Client: The target is an acyl carrier protein from Erysipelotrichales: MEYFDRIKEVLNDKLHGKELTLDSSFRDLGIDSLDLVDLVFELEEEIGVEFEDEELMSITTVKDLLTLIDKKTA

The starting antibody Fv is: VH: EVQLQESGPGLVKPSQSLSLTCTVTGYSITGFISYNWLRQLPGNKLEWMGYIRSRGRTGYNPSLKRRISITRDTSKNQFFLQLNSVTTEDTATYYCARLEIALFTMTYYWGQGTSVTVSS VL: DIQMTQTTSSLSASLGDRVTISCRASQDISSFLNWYQQKPDGTVKLLIYYASRLASGVPSRFSGSGSGTDYSLTISNLDQDDIATYFCQQFRSKPYTFGGGTKLEIK

Here is the predicted structure of the unmutated complex.
Amino acid sequence: MEYFDRIKEVLNDKLHGKELTLDSSFRDLGIDSLDLVDLVFELEEEIGVEFEDEELMSITTVKDLLTLIDKKTA
Amino acid sequence: EVQLQESGPGLVKPSQSLSLTCTVTGYSITGFISYNWLRQLPGNKLEWMGYIRSRGRTGYNPSLKRRISITRDTSKNQFFLQLNSVTTEDTATYYCARLEIALFTMTYYWGQGTSVTVSS
Amino acid sequence: DIQMTQTTSSLSASLGDRVTISCRASQDISSFLNWYQQKPDGTVKLLIYYASRLASGVPSRFSGSGSGTDYSLTISNLDQDDIATYFCQQFRSKPYTFGGGTKLEIK
Repeated sequence: MEYFDRIKEVLNDKLHGKELTLDSSFRDLGIDSLDLVDLVFELEEEIGVEFEDEELMSITTVKDLLTLIDKKTA
Repeated sequence: EVQLQESGPGLVKPSQSLSLTCTVTGYSITGFISYNWLRQLPGNKLEWMGYIRSRGRTGYNPSLKRRISITRDTSKNQFFLQLNSVTTEDTATYYCARLEIALFTMTYYWGQGTSVTVSS
Repeated sequence: DIQMTQTTSSLSASLGDRVTISCRASQDISSFLNWYQQKPDGTVKLLIYYASRLASGVPSRFSGSGSGTDYSLTISNLDQDDIATYFCQQFRSKPYTFGGGTKLEIK
């Protein structure tokens, strides 16, 4: 499953026409903390893992989140 | 502002279990939340004991892994520490703390601490 | 386990001084480091997170710096309210270990 497309799908109503790229910062996209929490919780349920505090603190861009997902699913 | 208060007995006998309650009050903010127990041993030695996250997953310090249990009652805004088979080396000031992470912002509120002595 | 070392256990300074407290990790912690203030009554407050970010409500005369294994807390314009013990903590990996603390006294 392509998790980039999943992130785009979950965030679609919050992007307000902004383009989502790997380098997109969640802050610059205007994604608030609740939206990010909801996204991450949904991904955790789909993958069957729970991210650690230090991992959550490292998430800034879409690429960061995808890199973390790859780490947890490998 | 979030406030935390530890409660429980201040004296526990060796080989028994130490049980503490943390009561959390104040507005909850939006982020990834973990509920932590920490302790300060003699000589200023702060030790992270473990946490329970909002969805119930726990993480423990390996040094305590077979003796520690952290649980939560969401309906009462409380979380709990149980430390089994205590010895005098478990004499410490115990803290509860609530960590919240949101978009590279951290808040980390600690309780005032409660002194626990393990003695015959 | 990652060991955190604060080689200075106590420090004496005058009001208005600038002091620097050091913290060293036994391995690279990539700025996953917090600084805490413990007042004499035992209460603890987060001062700095992620090595250099000021926690909410903390005066800007507190600052953090460093990278890799070496980190510092700087307190400028020292105030009577700054009498405390200061701890660093890494959160790079479990268990999240603390330094031994640096006690600051005002002479």

Consultant: All structures and binding effects here are predicted by computation, not measured in a laboratory.

Client: Numbering each chain sequentially, what does light Phe91→Asp do?

Consultant: This CDR-L3 ring rests against target Glu54 and Met57. Replacing it is computed to be unfavorable, and the mutant has no reliable docked position. Aspartate probably both removes nonpolar cover from Met57 and brings a negative charge near Glu54. The starting design remains the reference, the best so far.

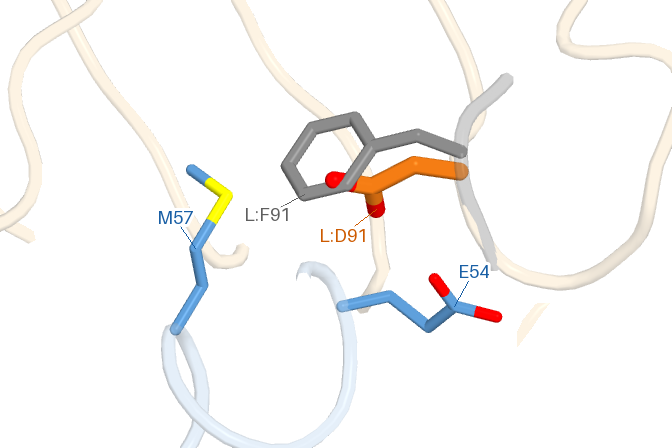
Light Phe91→Asp beside target Glu54 and Met57, with the old side chain gray, the new one orange and target residues blue. Dashes in these pictures mark polar contacts in a single prediction; the discussion ignores those that don't recur across predictions.

Client: What about heavy Gly31→Ile and Phe32→Met with light Tyr49→Leu?

Consultant: In CDR-H1, Gly31 grazes target Val37, while Phe32 lies against Val37, Val40, Phe41 and Leu56. Framework Tyr49 meets target Met57. The combination is computed to be strongly unfavorable, with no dependable model of the complex. Losing two aromatic contacts may matter, but the changes cannot be separated.

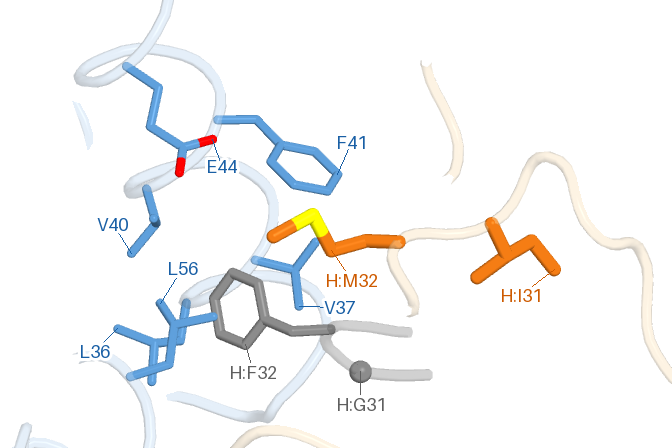
Heavy Gly31→Ile and Phe32→Met, overlaid on the reference pose near target Val37, Val40, Phe41 and Leu56.

Client: And heavy Arg55→Phe and Arg57→Ile with light Tyr49→Thr?

Consultant: Both arginines are in CDR-H2: Arg55 leans on target Phe41, and Arg57 forms a salt bridge with Glu50. Tyr49 covers target Met57. This mutant is computed to be very unfavorable, and its placement is uncertain. Removing positive charge opposite an acidic surface is one plausible cause.

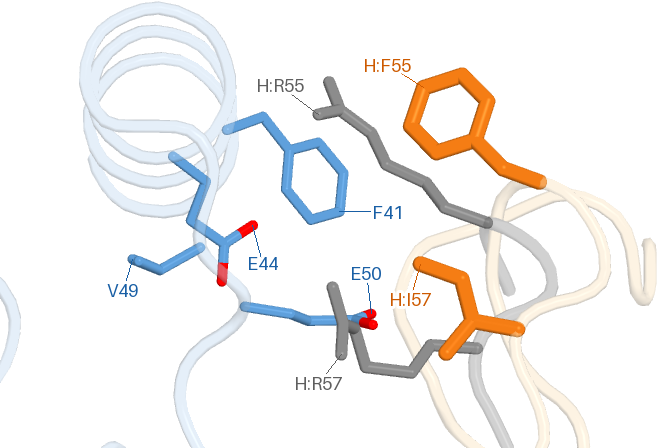
Heavy Arg55→Phe and Arg57→Ile, overlaid on the reference pose near target Phe41, Glu44 and Glu50.

Client: How does heavy Ile101→Leu fare?

Consultant: Ile101, in CDR-H3, touches target Asp53 and Met57. The swap is computed to be unfavorable. Only the side chain's branching differs, and without a trustworthy bound structure the contacts offer no explanation.

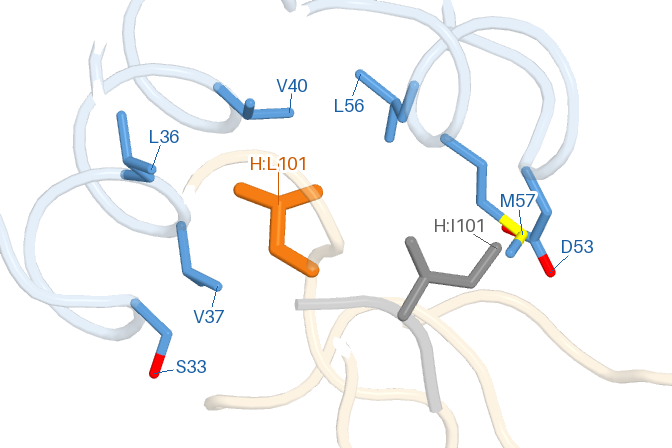
Heavy Ile101→Leu near target Asp53, Leu56 and Met57.

Client: What happens with heavy Leu103→Phe?

Consultant: Leu103, also in CDR-H3, contacts target Ser33 and Leu36. Phenylalanine here is computed to be favorable, so this mutant becomes the reference. The ring keeps those partners and reaches target Phe26, Ile31 and Asp32, apparently filling a partly nonpolar site that leucine leaves open.

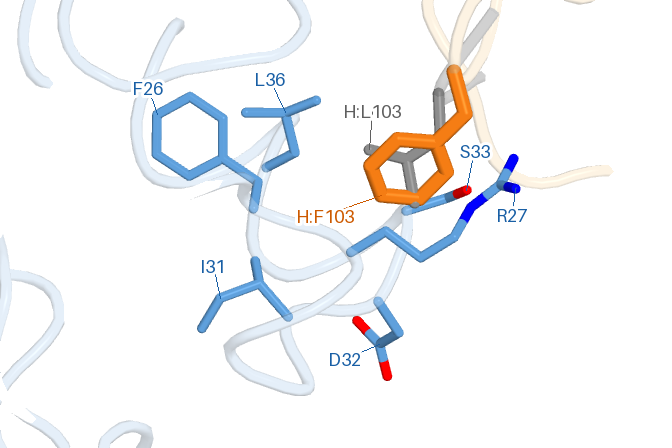
Heavy Leu103→Phe among target Phe26, Ile31, Asp32, Ser33 and Leu36.

Client: What of heavy Ile29→Ser and Ser54→Gln with light Ala55→Gln?

Consultant: Ser54, in CDR-H2, only brushes target Phe41, and the other two make no lasting target contact. Together the changes are computed to be favorable, and all three join the reference. Gln54 now lies against Phe41, heavy Met106 gains contact with target Met57, and the other two new residues stay off the target. Glutamine's longer reach at heavy 54 may help, though that change is not isolated.

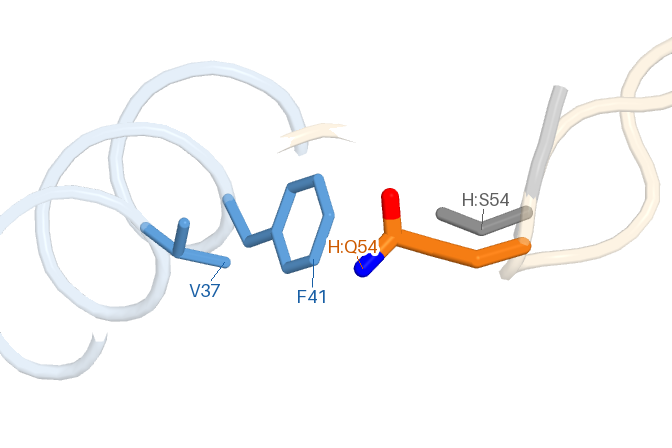
Heavy Ser54→Gln beside target Val37 and Phe41.

Client: Suppose heavy Phe32→Leu and Ile101→Leu come with light Phe32→His?

Consultant: Heavy Phe32 covers the target's Val37, Val40, Phe41 and Leu56 patch, and Ile101 now meets Asp53, Leu56 and Met57. Light Phe32, in CDR-L1, touches target Glu54. The set is computed to be unfavorable. Leu32 keeps the same partners, Leu101 loses Leu56, and His32 hydrogen-bonds to target Ser58. Heavy Phe103 also shifts from target Asp32 and Ser33 toward Val40 and Ile59. Looser packing may outweigh the new hydrogen bond.

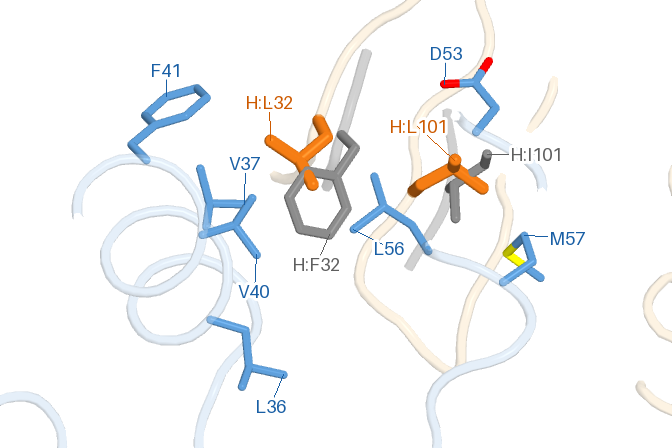
Heavy Phe32→Leu and Ile101→Leu near target Val37, Val40, Phe41, Asp53, Leu56 and Met57.

Client: How about heavy Phe103→Val?

Consultant: In the reference, the ring touches target Phe26, Arg27, Ile31, Asp32, Ser33 and Leu36. Valine is computed to be unfavorable. It retains only Ser33 and Leu36, with a backbone hydrogen bond to Ser33, while heavy Phe104 picks up Arg27. As with leucine, the side chain seems too small for this site.

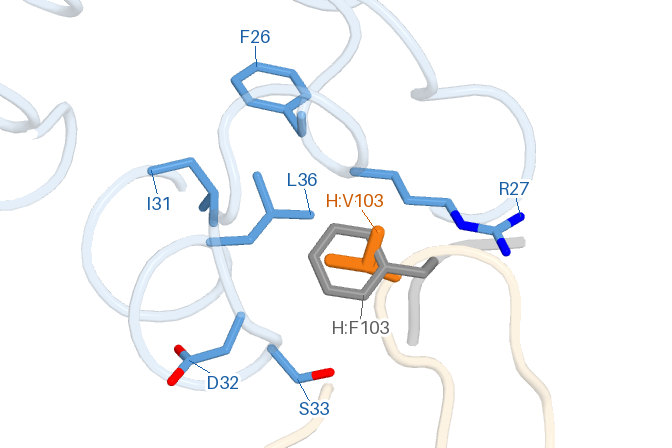
Heavy Phe103→Val among target Phe26, Arg27, Ile31, Asp32, Ser33 and Leu36.

Client: What does light Tyr49→Leu do alone?

Consultant: The tyrosine sits against target Met57. On its own, the change is computed to be unfavorable. Leucine hardly reaches Met57, which suggests that being nonpolar is not enough: methionine sits well against the broad face of an aromatic ring.

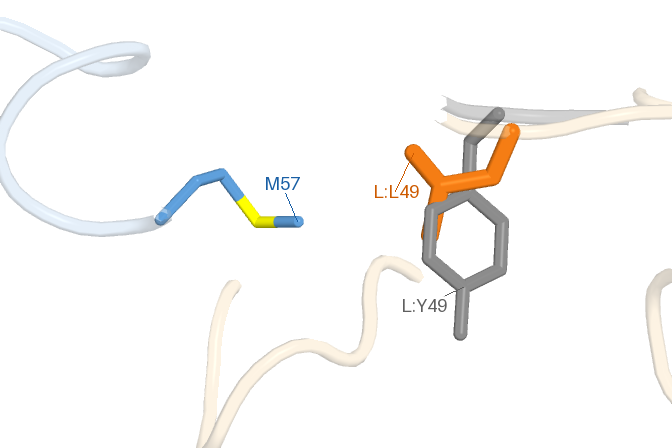
Light Tyr49→Leu beside target Met57.

Client: And heavy Arg55→Ser and Phe103→Val with light Arg92→Ser?

Consultant: Arg55 lies along target Phe41 and hydrogen-bonds to its backbone, Phe103 fills the site around Phe26, and Arg92, in CDR-L3, skims Glu54. The effect is computed to be markedly unfavorable. Ser55 hydrogen-bonds to target Glu50 instead, Val103 keeps only Leu36, Ser92 still skims Glu54, and heavy Gln54 leaves Phe41. Valine alone costs less, so losing the arginines probably adds to the penalty.

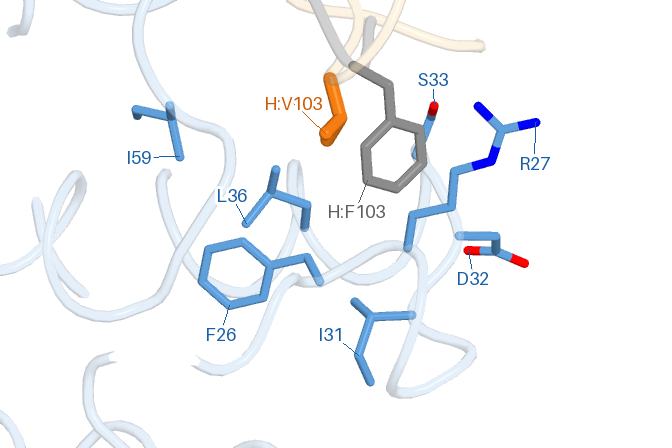
Heavy Phe103→Val near target Phe26, Ile31, Ser33 and Leu36.

Client: What about heavy Tyr51→Thr and Ile101→Trp with light Phe91→Tyr?

Consultant: Tyr51, in CDR-H2, has marginal contact with target Glu52 and Asp53. Ile101 meets target Asp53, Leu56 and Met57, and Phe91 meets Glu54 and Met57. This trio is computed to be unfavorable. Thr51 only grazes Asp53, Trp101 finds no new partners, and Tyr91 loses Glu54. Light Tyr49 leaves Met57 and light Phe32 trades Glu54 for Ser58, though light Lys94 gains a salt bridge to Glu54. The added bulk may displace the light chain's rings.

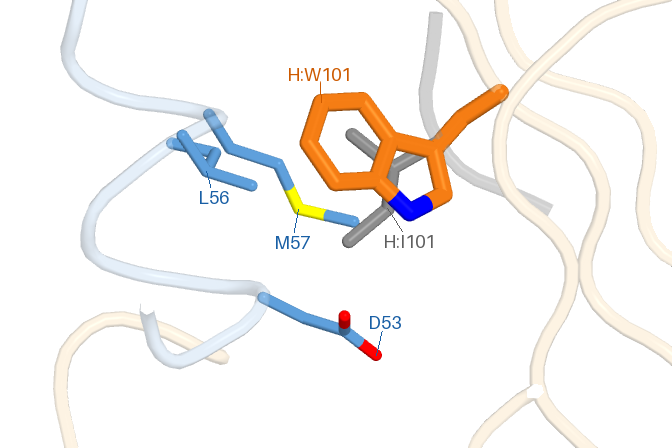
Heavy Ile101→Trp near target Asp53, Leu56 and Met57.

Client: How does heavy Ile101→Leu fare alone in the current reference?

Consultant: Isoleucine's partners are still target Asp53, Leu56 and Met57. This time the change is computed to be about neutral, and the reference stays. Leucine gives up Leu56 but holds the other two. Given the earlier penalty, its effect seems to depend on the surrounding design.

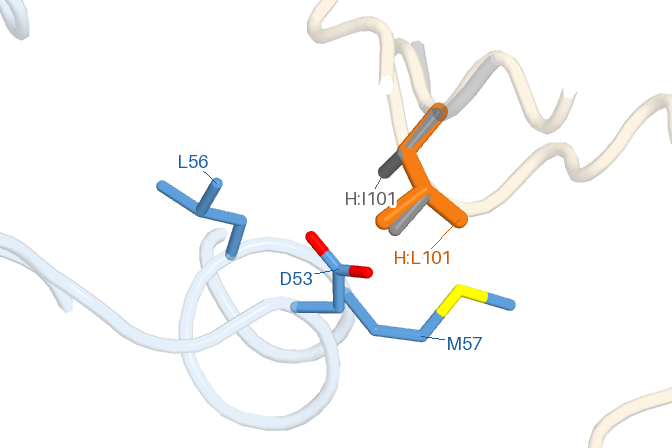
Heavy Ile101→Leu beside target Asp53, Leu56 and Met57.

Client: What about heavy Phe32→His with light Phe91→Ser and Ser93→Asn?

Consultant: Heavy Phe32 occupies the target's nonpolar patch around Val40, Phe91 covers Glu54 and Met57, and Ser93, in CDR-L3, brushes Glu54. The mutant is computed to be highly unfavorable. His32 hydrogen-bonds to target Asp53 and keeps Leu56, but abandons Val37, Val40 and Phe41. Ser91 loses Met57, Asn93 has no steady partner, and light Arg92 ends up near the like charge of target Lys71. Uncovering two nonpolar areas is a likely cost.

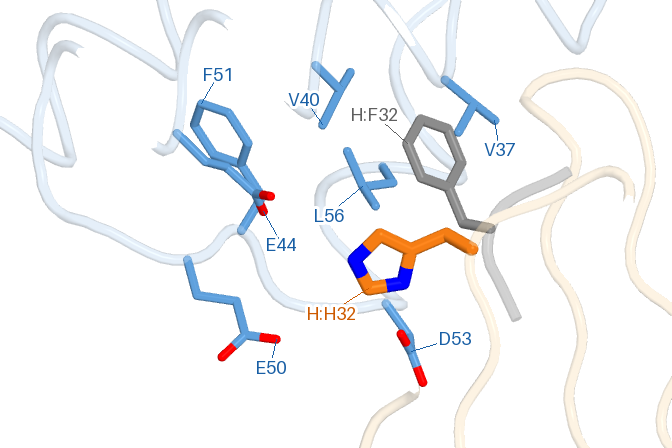
Heavy Phe32→His near target Val37, Val40, Asp53 and Leu56.

Client: And heavy Phe32→Tyr, Arg53→Phe and Phe103→Leu?

Consultant: The phenylalanines occupy the target sites around Val40 and Phe26. Arg53, in CDR-H2, forms salt bridges with target Glu50 and Asp53 and hydrogen-bonds to the Phe51 backbone. Changing all three is computed to be strongly unfavorable, leaving no credible binding arrangement. Phenylalanine cannot replace arginine's polar bonds, and leucine undoes an earlier gain, but each change's share is unknown.

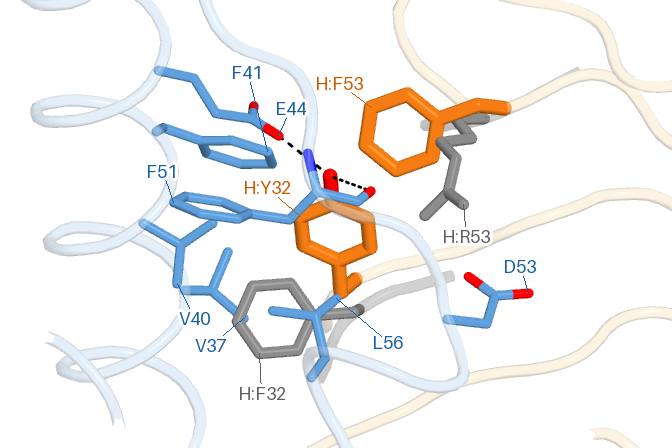
Heavy Phe32→Tyr and Arg53→Phe near target Val40, Phe41, Phe51 and Asp53.

Client: What does light Lys94→Leu do?

Consultant: This CDR-L3 lysine forms a salt bridge with target Glu52. Its replacement is computed to be favorable and enters the reference. Leucine makes only slight contact with Glu52. Heavy Arg55 gains a salt bridge with target Glu50, while heavy Arg53 loses its hydrogen bond to Phe51. The contacts do not clearly explain the gain; perhaps the lysine's bridge barely repays the cost of shedding water.

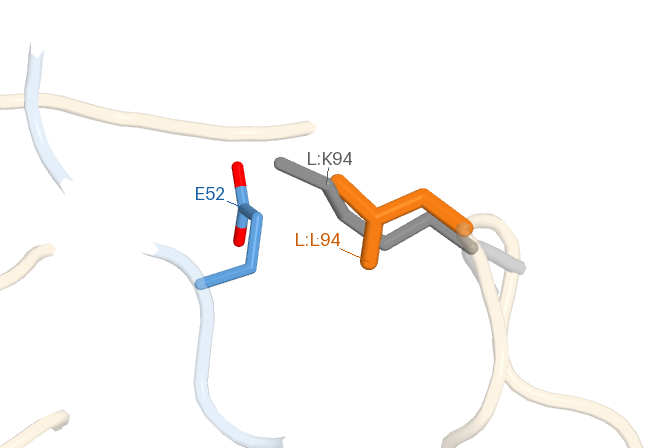
Light Lys94→Leu beside target Glu52.

Client: What of heavy Phe32→Leu and Phe103→Glu with light Phe32→His?

Consultant: Heavy Phe32 now spans target Leu36, Val37, Val40, Phe41 and Leu56. Phe103 fills the site around target Phe26, and light Phe32 touches Glu54. The combination is computed to be severely unfavorable, with no reliable complex. Glutamate would put charge into a partly nonpolar site near target Asp32, though two other rings are replaced as well.

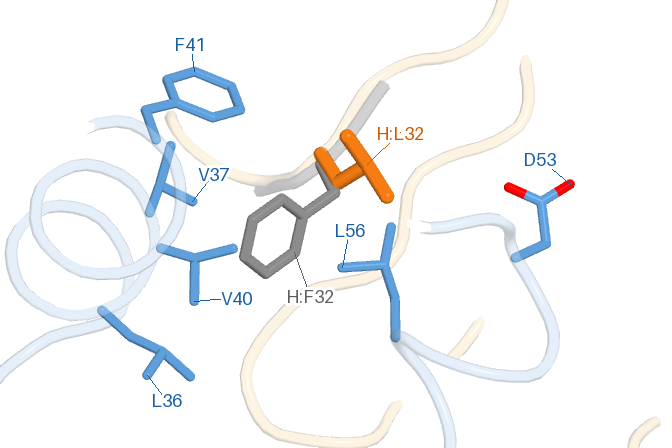
Heavy Phe32→Leu, overlaid on the reference pose near target Leu36, Val37, Val40, Phe41 and Leu56.

Client: Which design is best overall?

Consultant: The one carrying heavy Ile29→Ser, Ser54→Gln and Leu103→Phe with light Ala55→Gln and Lys94→Leu. Against the start it is computed to be much more favorable, and its interface is confidently predicted.

Its sequence is: VH: EVQLQESGPGLVKPSQSLSLTCTVTGYSSTGFISYNWLRQLPGNKLEWMGYIRQRGRTGYNPSLKRRISITRDTSKNQFFLQLNSVTTEDTATYYCARLEIAFFTMTYYWGQGTSVTVSS VL: DIQMTQTTSSLSASLGDRVTISCRASQDISSFLNWYQQKPDGTVKLLIYYASRLQSGVPSRFSGSGSGTDYSLTISNLDQDDIATYFCQQFRSLPYTFGGGTKLEIK

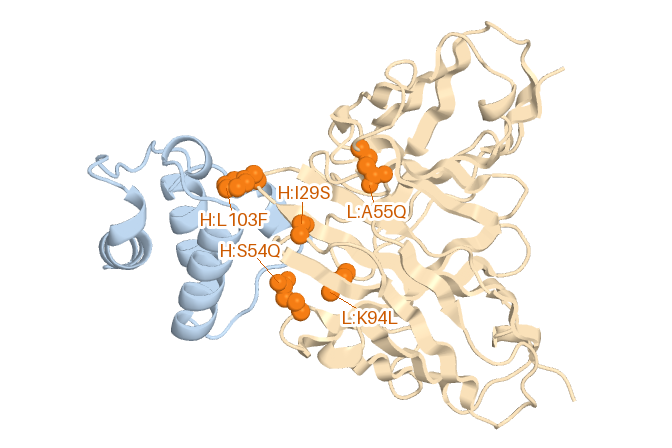
The final complex, with the target pale blue, the binder pale orange and side chains that differ from the start as orange spheres.

Client: What does this target want from a binder?

Consultant: The predictions favor aromatic cover for its nonpolar surfaces. Phenylalanine at heavy 103 suits the site around target Phe26, Ile31 and Leu36 better than leucine or valine. Heavy Phe32 covers target Val37, Val40, Phe41 and Leu56, although it is only ever changed alongside other residues. Target Met57 is best served by light Tyr49 and Phe91, with a medium-sized aliphatic residue, preferably isoleucine, at heavy 101.

They also favor keeping heavy Arg53, Arg55 and Arg57 opposite target Glu44, Glu50, Glu52 and Asp53, again on evidence from combined changes. Not every salt bridge is needed, since leucine is preferred to lysine at light 94. The predictions argue against shrinking the contacting rings, making them polar, or placing negative charge beside the target's acidic residues.